# An antibody Fv against a bacterial DUF4258 domain-containing protein

The surface covered on this bacterial DUF4258 domain-containing protein ran from a charged, polar helix across neighbouring strands to an acidic loop. The binder was an antibody Fv, and the target sequence may represent a single domain of the protein.

Target sequence: MKVTRYFEATRQRPDRSAIQDEWIQRVVRHPTAEVVQSDGRIRRWAPIVEAEGRYLRVVLLDDGETVHNAFFDRGFTP

Starting design: VH: QITLKESGPTLVKPTQTLTLTCTVSGFSLRIYNVNWIRQPPGKALEWLGVIKRNGKKDYNAAFMSRLTITKDNSKNQVVLTMNNMDPVDTATYYCARSNSFMGAVEFTYWGQGTLVTVSS VL: DIQMTQSPSSLSASVGDRVTITCKASQDIRKWLAWYQQKPGKAPKLLIYDAKYRYTGVPDRFSGSGYGTDFTFTISSLQPEDIATYFCQQGYSSSATFGQGTKLEIK

A model of the two together, with the target as the first chain:
Amino acid sequence: MKVTRYFEATRQRPDRSAIQDEWIQRVVRHPTAEVVQSDGRIRRWAPIVEAEGRYLRVVLLDDGETVHNAFFDRGFTP
Amino acid sequence: QITLKESGPTLVKPTQTLTLTCTVSGFSLRIYNVNWIRQPPGKALEWLGVIKRNGKKDYNAAFMSRLTITKDNSKNQVVLTMNNMDPVDTATYYCARSNSFMGAVEFTYWGQGTLVTVSS
Amino acid sequence: DIQMTQSPSSLSASVGDRVTITCKASQDIRKWLAWYQQKPGKAPKLLIYDAKYRYTGVPDRFSGSGYGTDFTFTISSLQPEDIATYFCQQGYSSSATFGQGTKLEIK
């Protein structure tokens, strides 16, 4: 899984350190929602069954491969 | 709404070249891959090939000598060209979206399919 | 190529029955297996990915399990609308291959 240095640094946060790489990969492959940002970055969301159905937000760079950010998005409404 | 739709001739003669167009809506060909998959009557599905978001192609080895997949991102079109058609190539032809990300390949959205009959 | 072998090739069952279909891969494909439903005259519909996860909108009577070479698909309580052909697909290699299908009928 390709990641940015920002992702590596932020995944050490207590609220993000439990997020599994497998969950990120599933969100990217099977999002229930997707938004392309003005800078070409791609936001995707999906519920994580292992995390009580909470919505995980993943941000990809414009290459569609490099993970920049991942966190549970409490503000997301499906 | 995500849709894919196959269009092209429904009858071709042996030795002729088949050209099918997949028109997509609701997603970008710059973000997702599009595959061609066929199903001979009463038989299993056969994956033919993919054109990826970056324009790179992979073909099933059994068909690669006579198969070409191209796309036009701005027209939302993916084109299959298959040379030297034979009656055994009679099948329903589908285009299907797949993800560009790492991991397993599966086909989340399919066109309705188009039956192509190859006969004299 | 990775060969996918389904069993049985056809199956007849009653509404409310538990239905089980198996799929065997010719080599280790880990969890990288999908299950599809195809109704007559229609395109396939993805039901299960990564051997066990239901795709969005798929009823919870559909489930899958397995790892490696042996995989199982289950309908916990067969409904009349479940008449279809079901097939597995390996996504481990770039050249996806499909099982031959299981035709499910309601008696």
């Amino acid at each position: 899984m390709k990641v940015t240095r920002y992702f590596e640094a932020t995944r050490q946060r207590p609220d993000r350190s439990a997020i599994q790489d497998e969950w990120i990969q599933r969100v990217v492959r099977h999002p229930t929602a997707e938004v392309v940002q003005s800078d070409g970055r791609i936001r995707r969301w999906a519920p994580i069954v292992e995390a009580e159905g909470r919505y995980l937000r993943v941000v990809l760079l414009d290459d569609g491969e490099t993970v920049h950010n991942a966190f549970f998005d409490r503000g997301f409404t499906p | 709404q995500i849709t894919l739709k196959e269009s092209g001739p429904t009858l071709v003669k042996p030795t002729q070249t088949l050209t099918l167009t997949c028109t997509v809506s609701g997603f970008s060909l710059r973000i997702y891959n599009v595959n061609w998959i066929r199903q001979p009557p009463g038989k299993a599905l056969e994956w033919l090939g993919v054109i990826k978001r970056n324009g790179k192609k992979d073909y099933n080895a059994a068909f690669m000598s006579r198969l070409t997949i191209t796309k036009d991102n701005s027209k939302n079109q993916v084109v299959l060209t298959m040379n030297n058609m034979d009656p055994v190539d009679t099948a329903t032809y589908y285009c299907a979206r797949s993800n560009s990300f790492m991991g397993a390949v599966e086909f989340t959205y399919w066109g309705q399919g188009t039956l192509v009959t190859v006969s004299s | 190529d990775i060969q996918m072998t389904q069993s049985p090739s056809s199956l007849s069952a009653s509404v409310g029955d538990r239905v089980t279909i198996t799929c065997k891969a010719s080599q280790d494909i880990r969890k990288w297996l999908a299950w599809y439903q195809q109704k007559p005259g229609k395109a396939p519909k993805l039901l299960i990915y990564d051997a066990k996860y239901r795709y969005t909108g798929v009823p919870d009577r559909f489930s899958g399990s397995g790892y490696g070479t042996d995989f199982t698909f289950t309908i916990s309580s067969l409904q009349p609308e479940d008449i279809a052909t079901y097939f597995c697909q390996q996504g481990y290699s770039s050249s996806a291959t499909f099982g031959q299908g299981t035709k499910l009928e309601i008696k």

Binder residues carry the label HC for the heavy chain or LC for the light chain, and unlabelled residues belong to the target. Numbering is sequential along each chain and follows no antibody scheme. All structures and binding effects were computed, and none was measured experimentally.

In the starting model, CDR-H3 and the light chain lay over the helix bearing Glu22, Gln25, Arg26, Val28 and Arg29, and over the adjoining His30. CDR-H1 met the strands at Glu34 and Ile42, and CDR-H2 reached the acidic loop at Asp62 and Asp63. Each round applied a script-chosen mutation to the incumbent, the best design so far, and compared the variant with it.

## Around the target helix and His30

Round 1 made LC Y55R in CDR-L2, where the tyrosine had only grazed His30. The variant was predicted to bind more tightly and became the incumbent. The arginine found no lasting partner, but HC Tyr32 gained a hydrogen bond to Arg44 and LC Thr56 settled against Thr32. The benefit may therefore have been indirect, arising from a small shift in how the Fv sat.

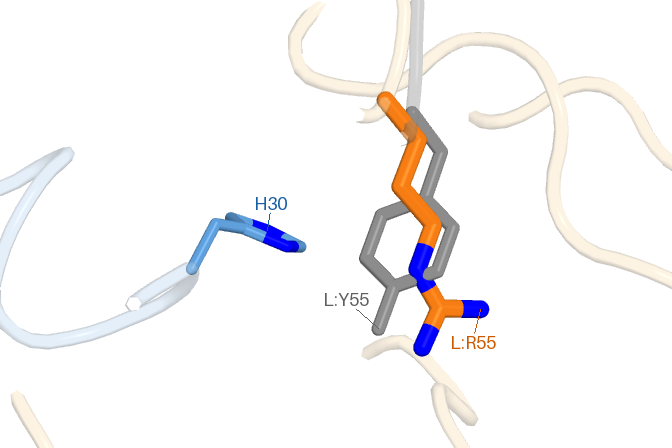
LC Y55R is shown beside His30, with the old side chain in gray, the new one in orange and the target in blue. The close-ups each come from a single predicted structure, whose polar contacts are dashed; the description keeps to bonds found in a majority of the models.

Round 2 introduced HC F101L in CDR-H3. The phenylalanine had rested against Gln25, Val28 and Arg29 on the helix, as well as Glu65 and Val67. Predicted binding was weaker, and the mutation was dropped. Leucine retained only Glu65, and HC Arg53 lost its hydrogen bond to the Asp62 backbone. The smaller side chain probably could not span the space between helix and loop.

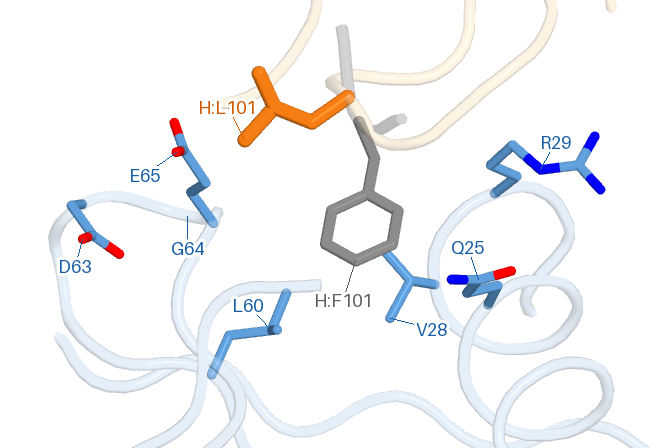
HC F101L is shown with Gln25, Val28, Arg29, Leu60 and the loop around Glu65.

In round 3, HC E106Y replaced a CDR-H3 glutamate that formed a salt bridge with Arg29 and both hydrogen-bonded to and lay against His30. The result was a large predicted loss, so the incumbent stood. The variant could not be placed reliably on the target, leaving its contacts unknown. Losing the negative charge beside Arg29 was a plausible cause.

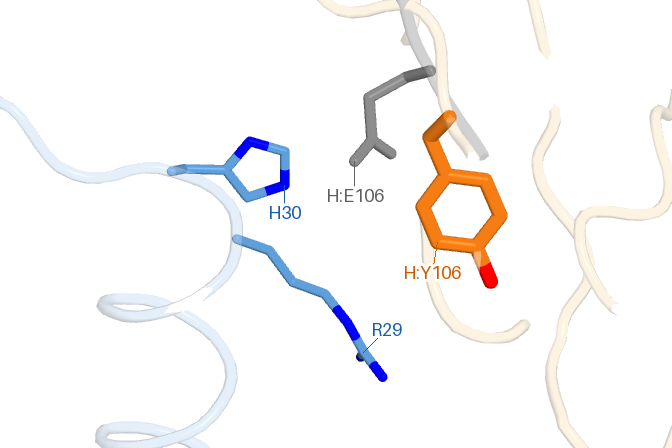
HC E106Y is shown next to Arg29 and His30.

Round 4 tested HC E106R, reversing the charge of the same partner of Arg29 and His30. This variant was predicted to bind much more weakly and was set aside. No dependable model of the complex emerged, but arginine would be expected to remove the salt bridge and repel Arg29.

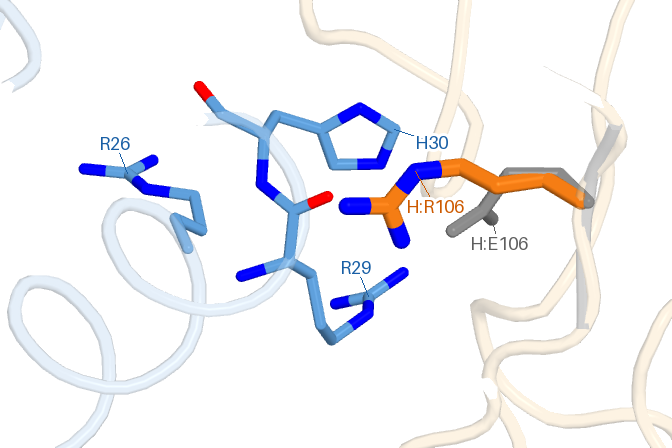
HC E106R is laid onto the earlier design's pose, near Arg26, Arg29 and His30.

## The strand face and the surroundings of Arg29

Round 5 made HC Y32A in CDR-H1, removing a ring that leaned on Glu34 and a hydroxyl hydrogen-bonded to Glu34 and Arg44. The mutation was expected to help, and it joined LC Y55R in the incumbent. Alanine made no persistent contact, and HC Asn99 lost its hydrogen bond to the Val28 backbone. However, HC Ile31 gained packing against Glu34 and Val36, and its backbone formed a hydrogen bond to Arg44. The tyrosine's bulk may have held its neighbour away from the strands.

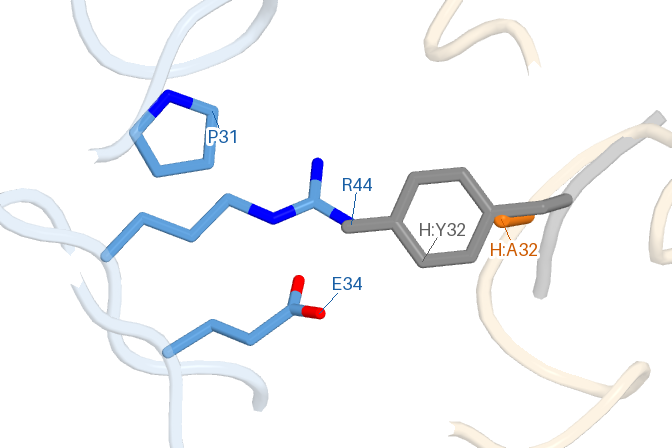
HC Y32A is shown with Pro31, Glu34 and Arg44.

Round 6 applied HC E106Y to this new incumbent, in which the glutamate still engaged Arg29 and His30. Predicted binding was again far weaker, and the glutamate stayed. The variant's placement was as unresolved as before, which suggested that the new CDR-H1 contacts could not make up for this substitution.

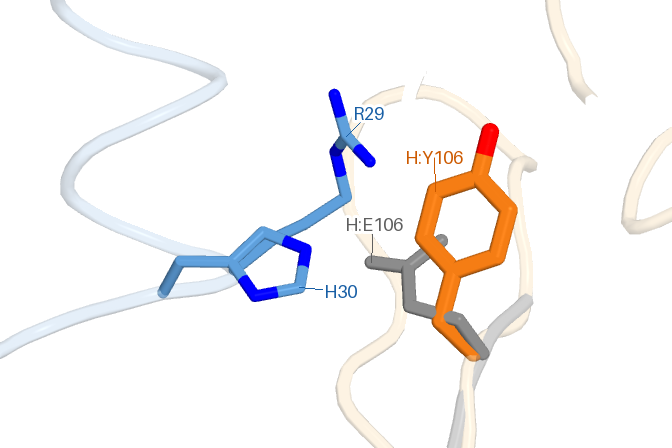
HC E106Y is overlaid on the earlier design's pose beside Arg29 and His30.

In round 7, LC D50Q put a neutral amide in place of the CDR-L2 aspartate that also formed a salt bridge with Arg29. It was predicted to be severely damaging and was not kept. There was no trustworthy binding geometry to inspect. Together with the HC Glu106 results, this suggested that Arg29 was best matched by acidic partners from both chains.

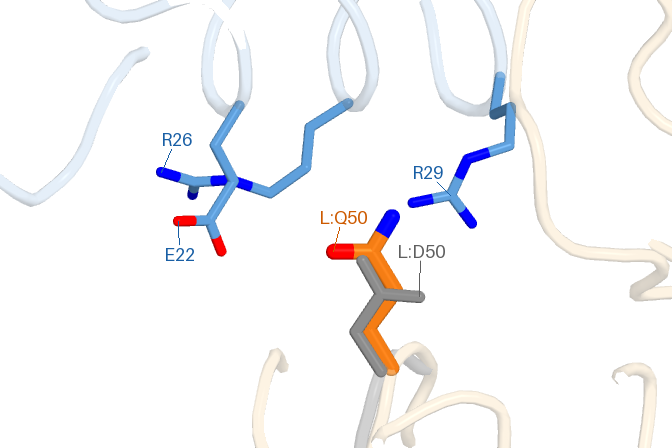
LC D50Q is laid onto the earlier design's pose, with Glu22, Arg26 and Arg29.

Round 8 tested HC R97Y at the base of CDR-H3. The arginine had formed a salt bridge with Glu34 while lying close to the like charge of Arg44. The variant was predicted to bind more weakly, leaving the incumbent unchanged. Tyrosine hydrogen-bonded to and rested on Glu34, HC Ile2 and HC Phe27 also reached Glu34, and HC Asn99 regained its bond to the Val28 backbone. Across the interface, LC Lys31 lost its salt bridge with Glu22, and LC Tyr53 lost its packing against Arg26 and its hydrogen bond to Glu50. The added heavy-chain contacts apparently did not repay the lost charge pairing and light-chain contacts.

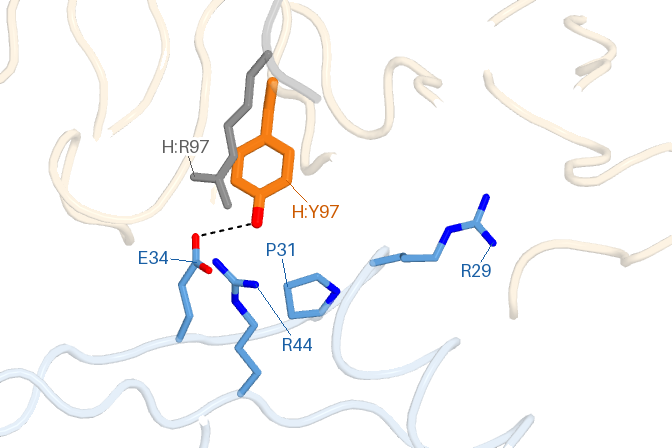
HC R97Y is shown among Arg29, Pro31, Glu34 and Arg44.

Round 9 returned to the glutamate facing Arg29 and His30 with HC E106N. A large predicted loss followed, and the mutation was rejected. The complex could not be modelled with confidence. Since a small polar residue fared as poorly as tyrosine and arginine, the shared problem was more likely the missing carboxylate than added bulk.

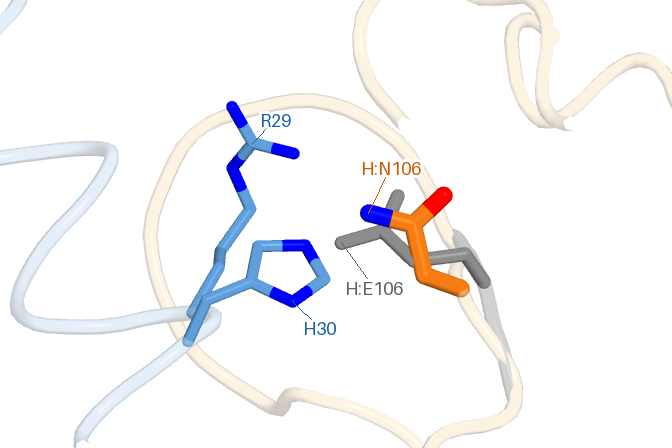
HC E106N is superimposed on the earlier design's pose at Arg29 and His30.

Round 10 made HC I31L in CDR-H1. Isoleucine had fitted against Glu34, Val36 and Ile42, with its backbone hydrogen-bonded to Arg44. The exchange was expected to hurt greatly and was not carried forward. Leucine kept Val36, Ile42 and the backbone bond, losing only Glu34. Isoleucine's branch near the backbone may have suited this strand face, although so small a contact change did not fully explain the size of the effect.

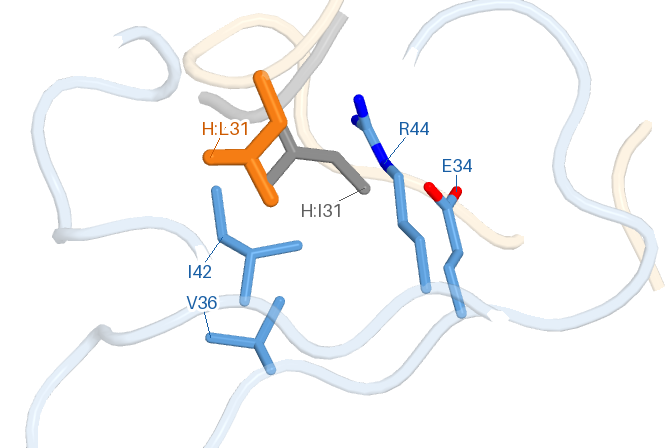
HC I31L is shown against Glu34, Val36, Ile42 and Arg44.

## Between the acidic loop and the helix

In round 11, HC R53D replaced the CDR-H2 arginine that hydrogen-bonded to the backbone of Asp62 and Asp63 and lay along Asp63. Predicted binding was weaker, so the arginine remained. Aspartate held no stable contact, while HC Ile31 slipped off Glu34 and HC Phe101 off Arg29. A short, negative side chain probably could neither replace arginine's hydrogen bonds nor sit comfortably near an acidic loop.

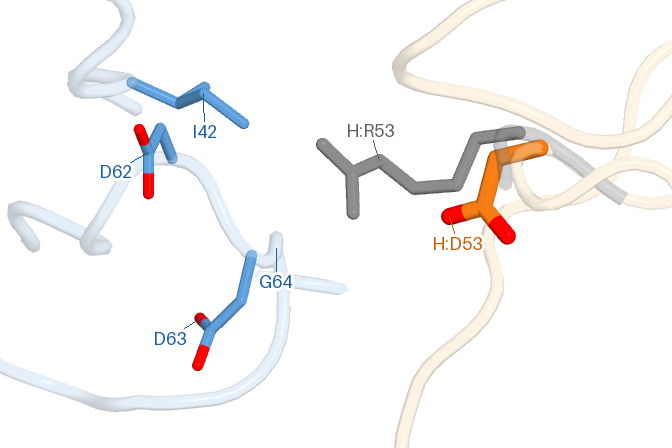
HC R53D is shown with Ile42, Asp62, Asp63 and Gly64.

Round 12 introduced HC N99T in CDR-H3, where asparagine touched Arg29 and hydrogen-bonded to its backbone. The mutation was predicted to be tolerated, with binding about unchanged, and the incumbent was retained. Threonine kept the packing without the hydrogen bond, implying that this bond added little on balance.

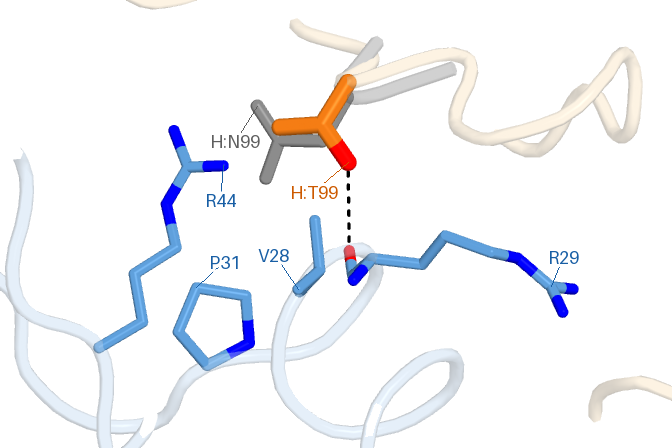
HC N99T is shown near Val28, Arg29, Pro31 and Arg44.

Round 13 tested HC F101I, with the incumbent's phenylalanine now contacting Met1, Gln25, Val28, Arg29 and Glu65. The variant was predicted to bind far more weakly and was discarded. Isoleucine merely brushed Gly64 and Glu65. HC Arg53 gained a salt bridge with Glu65 but lost its bond to the Asp62 backbone, and HC Ile31 left Glu34. As with leucine, hydrophobicity alone seemed insufficient without the ring's reach and flat face.

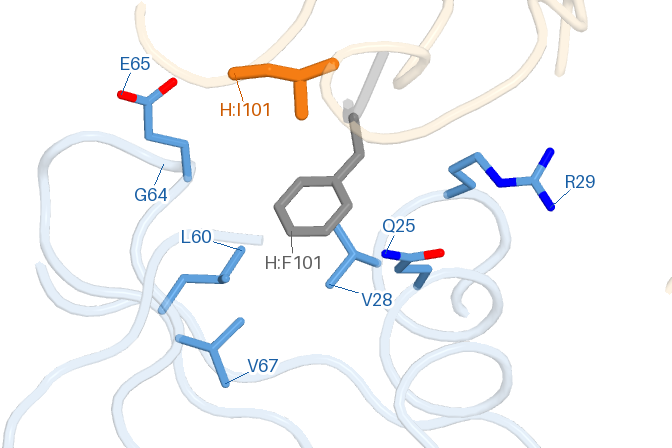
HC F101I is shown with Gln25, Val28, Arg29, Leu60, Gly64, Glu65 and Val67.

## Along the helix from Glu22 to His30

Round 14 made LC K31Y in CDR-L1, replacing the lysine that formed a salt bridge with Glu22. This brought a predicted loss, and the lysine was kept. Tyrosine made no sustained contact with the target, so the missing charge pair was the simplest explanation.

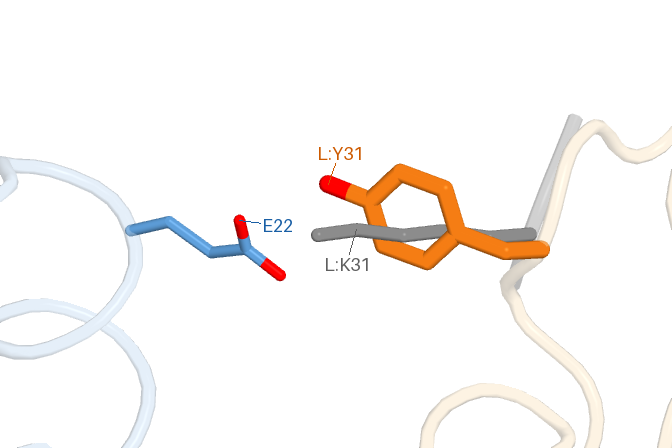
LC K31Y is shown beside Glu22.

In round 15, HC A104V enlarged a CDR-H3 alanine that sat against Arg29. Predicted binding was much stronger, and the variant became the incumbent. Valine contacted the same residue and gained no new partner. Its extra methyl groups may have filled space along the arginine's side chain, though the contacts alone did not account for so large a gain.

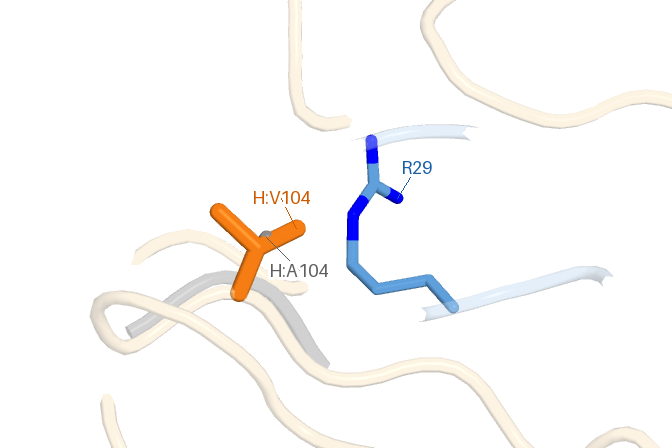
HC A104V is shown against Arg29.

Round 16 tested LC Y49Q at a framework position whose ring lay against Arg26 and His30. It was predicted to be highly damaging, and the incumbent stood. The variant's position on the target was too uncertain to assign contacts. A flexible amide probably could not replace the broad surface that the ring offered to arginine and histidine.

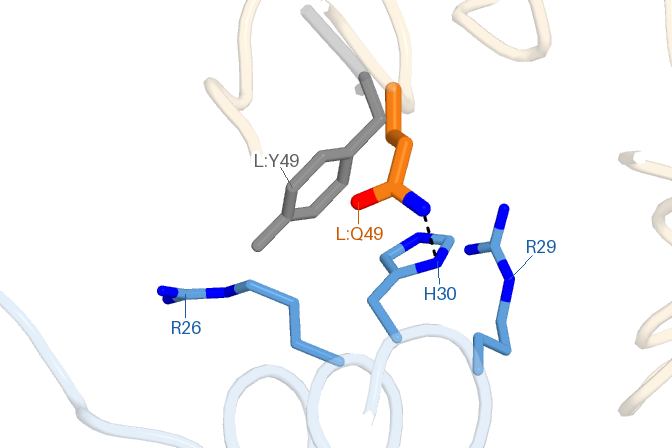
LC Y49Q is shown with Arg26, Arg29 and His30.

## The interface as a whole

The best design overall carried HC Y32A/A104V and LC Y55R. It was predicted to bind far more tightly than the starting design, and its interface was modelled with confidence.

Final design: VH: QITLKESGPTLVKPTQTLTLTCTVSGFSLRIANVNWIRQPPGKALEWLGVIKRNGKKDYNAAFMSRLTITKDNSKNQVVLTMNNMDPVDTATYYCARSNSFMGVVEFTYWGQGTLVTVSS VL: DIQMTQSPSSLSASVGDRVTITCKASQDIRKWLAWYQQKPGKAPKLLIYDAKYRRTGVPDRFSGSGYGTDFTFTISSLQPEDIATYFCQQGYSSSATFGQGTKLEIK

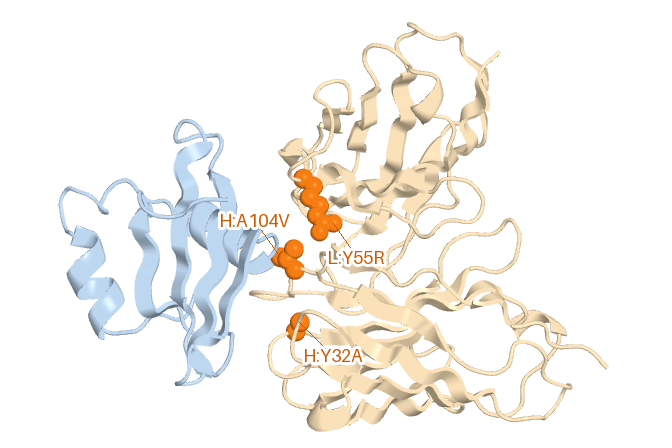
The whole final complex is shown with the target in pale blue, the binder in pale orange and the side chains that differ from the start as orange spheres.

The predictions favored a binder built around Arg29 and His30, with carboxylates at HC 106 and LC 50, valine over alanine at HC 104, and tyrosine at LC 49. They also favored an aromatic ring at HC 101 between the helix and the acidic loop, and isoleucine at HC 31 on the strands with a small neighbour at HC 32. Positive side chains were preferred at HC 53, HC 97 and LC 31, facing the acidic loop, Glu34 and Glu22 respectively. Arginine was preferred to tyrosine at LC 55 despite lacking a stable contact, while HC 99 accepted either asparagine or threonine.

The predictions argued against neutralizing the partners of Arg29, trading the rings at HC 101 or LC 49 for smaller side chains, and putting an acid at HC 53. They also cautioned against treating leucine as interchangeable with isoleucine at HC 31, or giving up a charge pair for tyrosine at HC 97 or LC 31.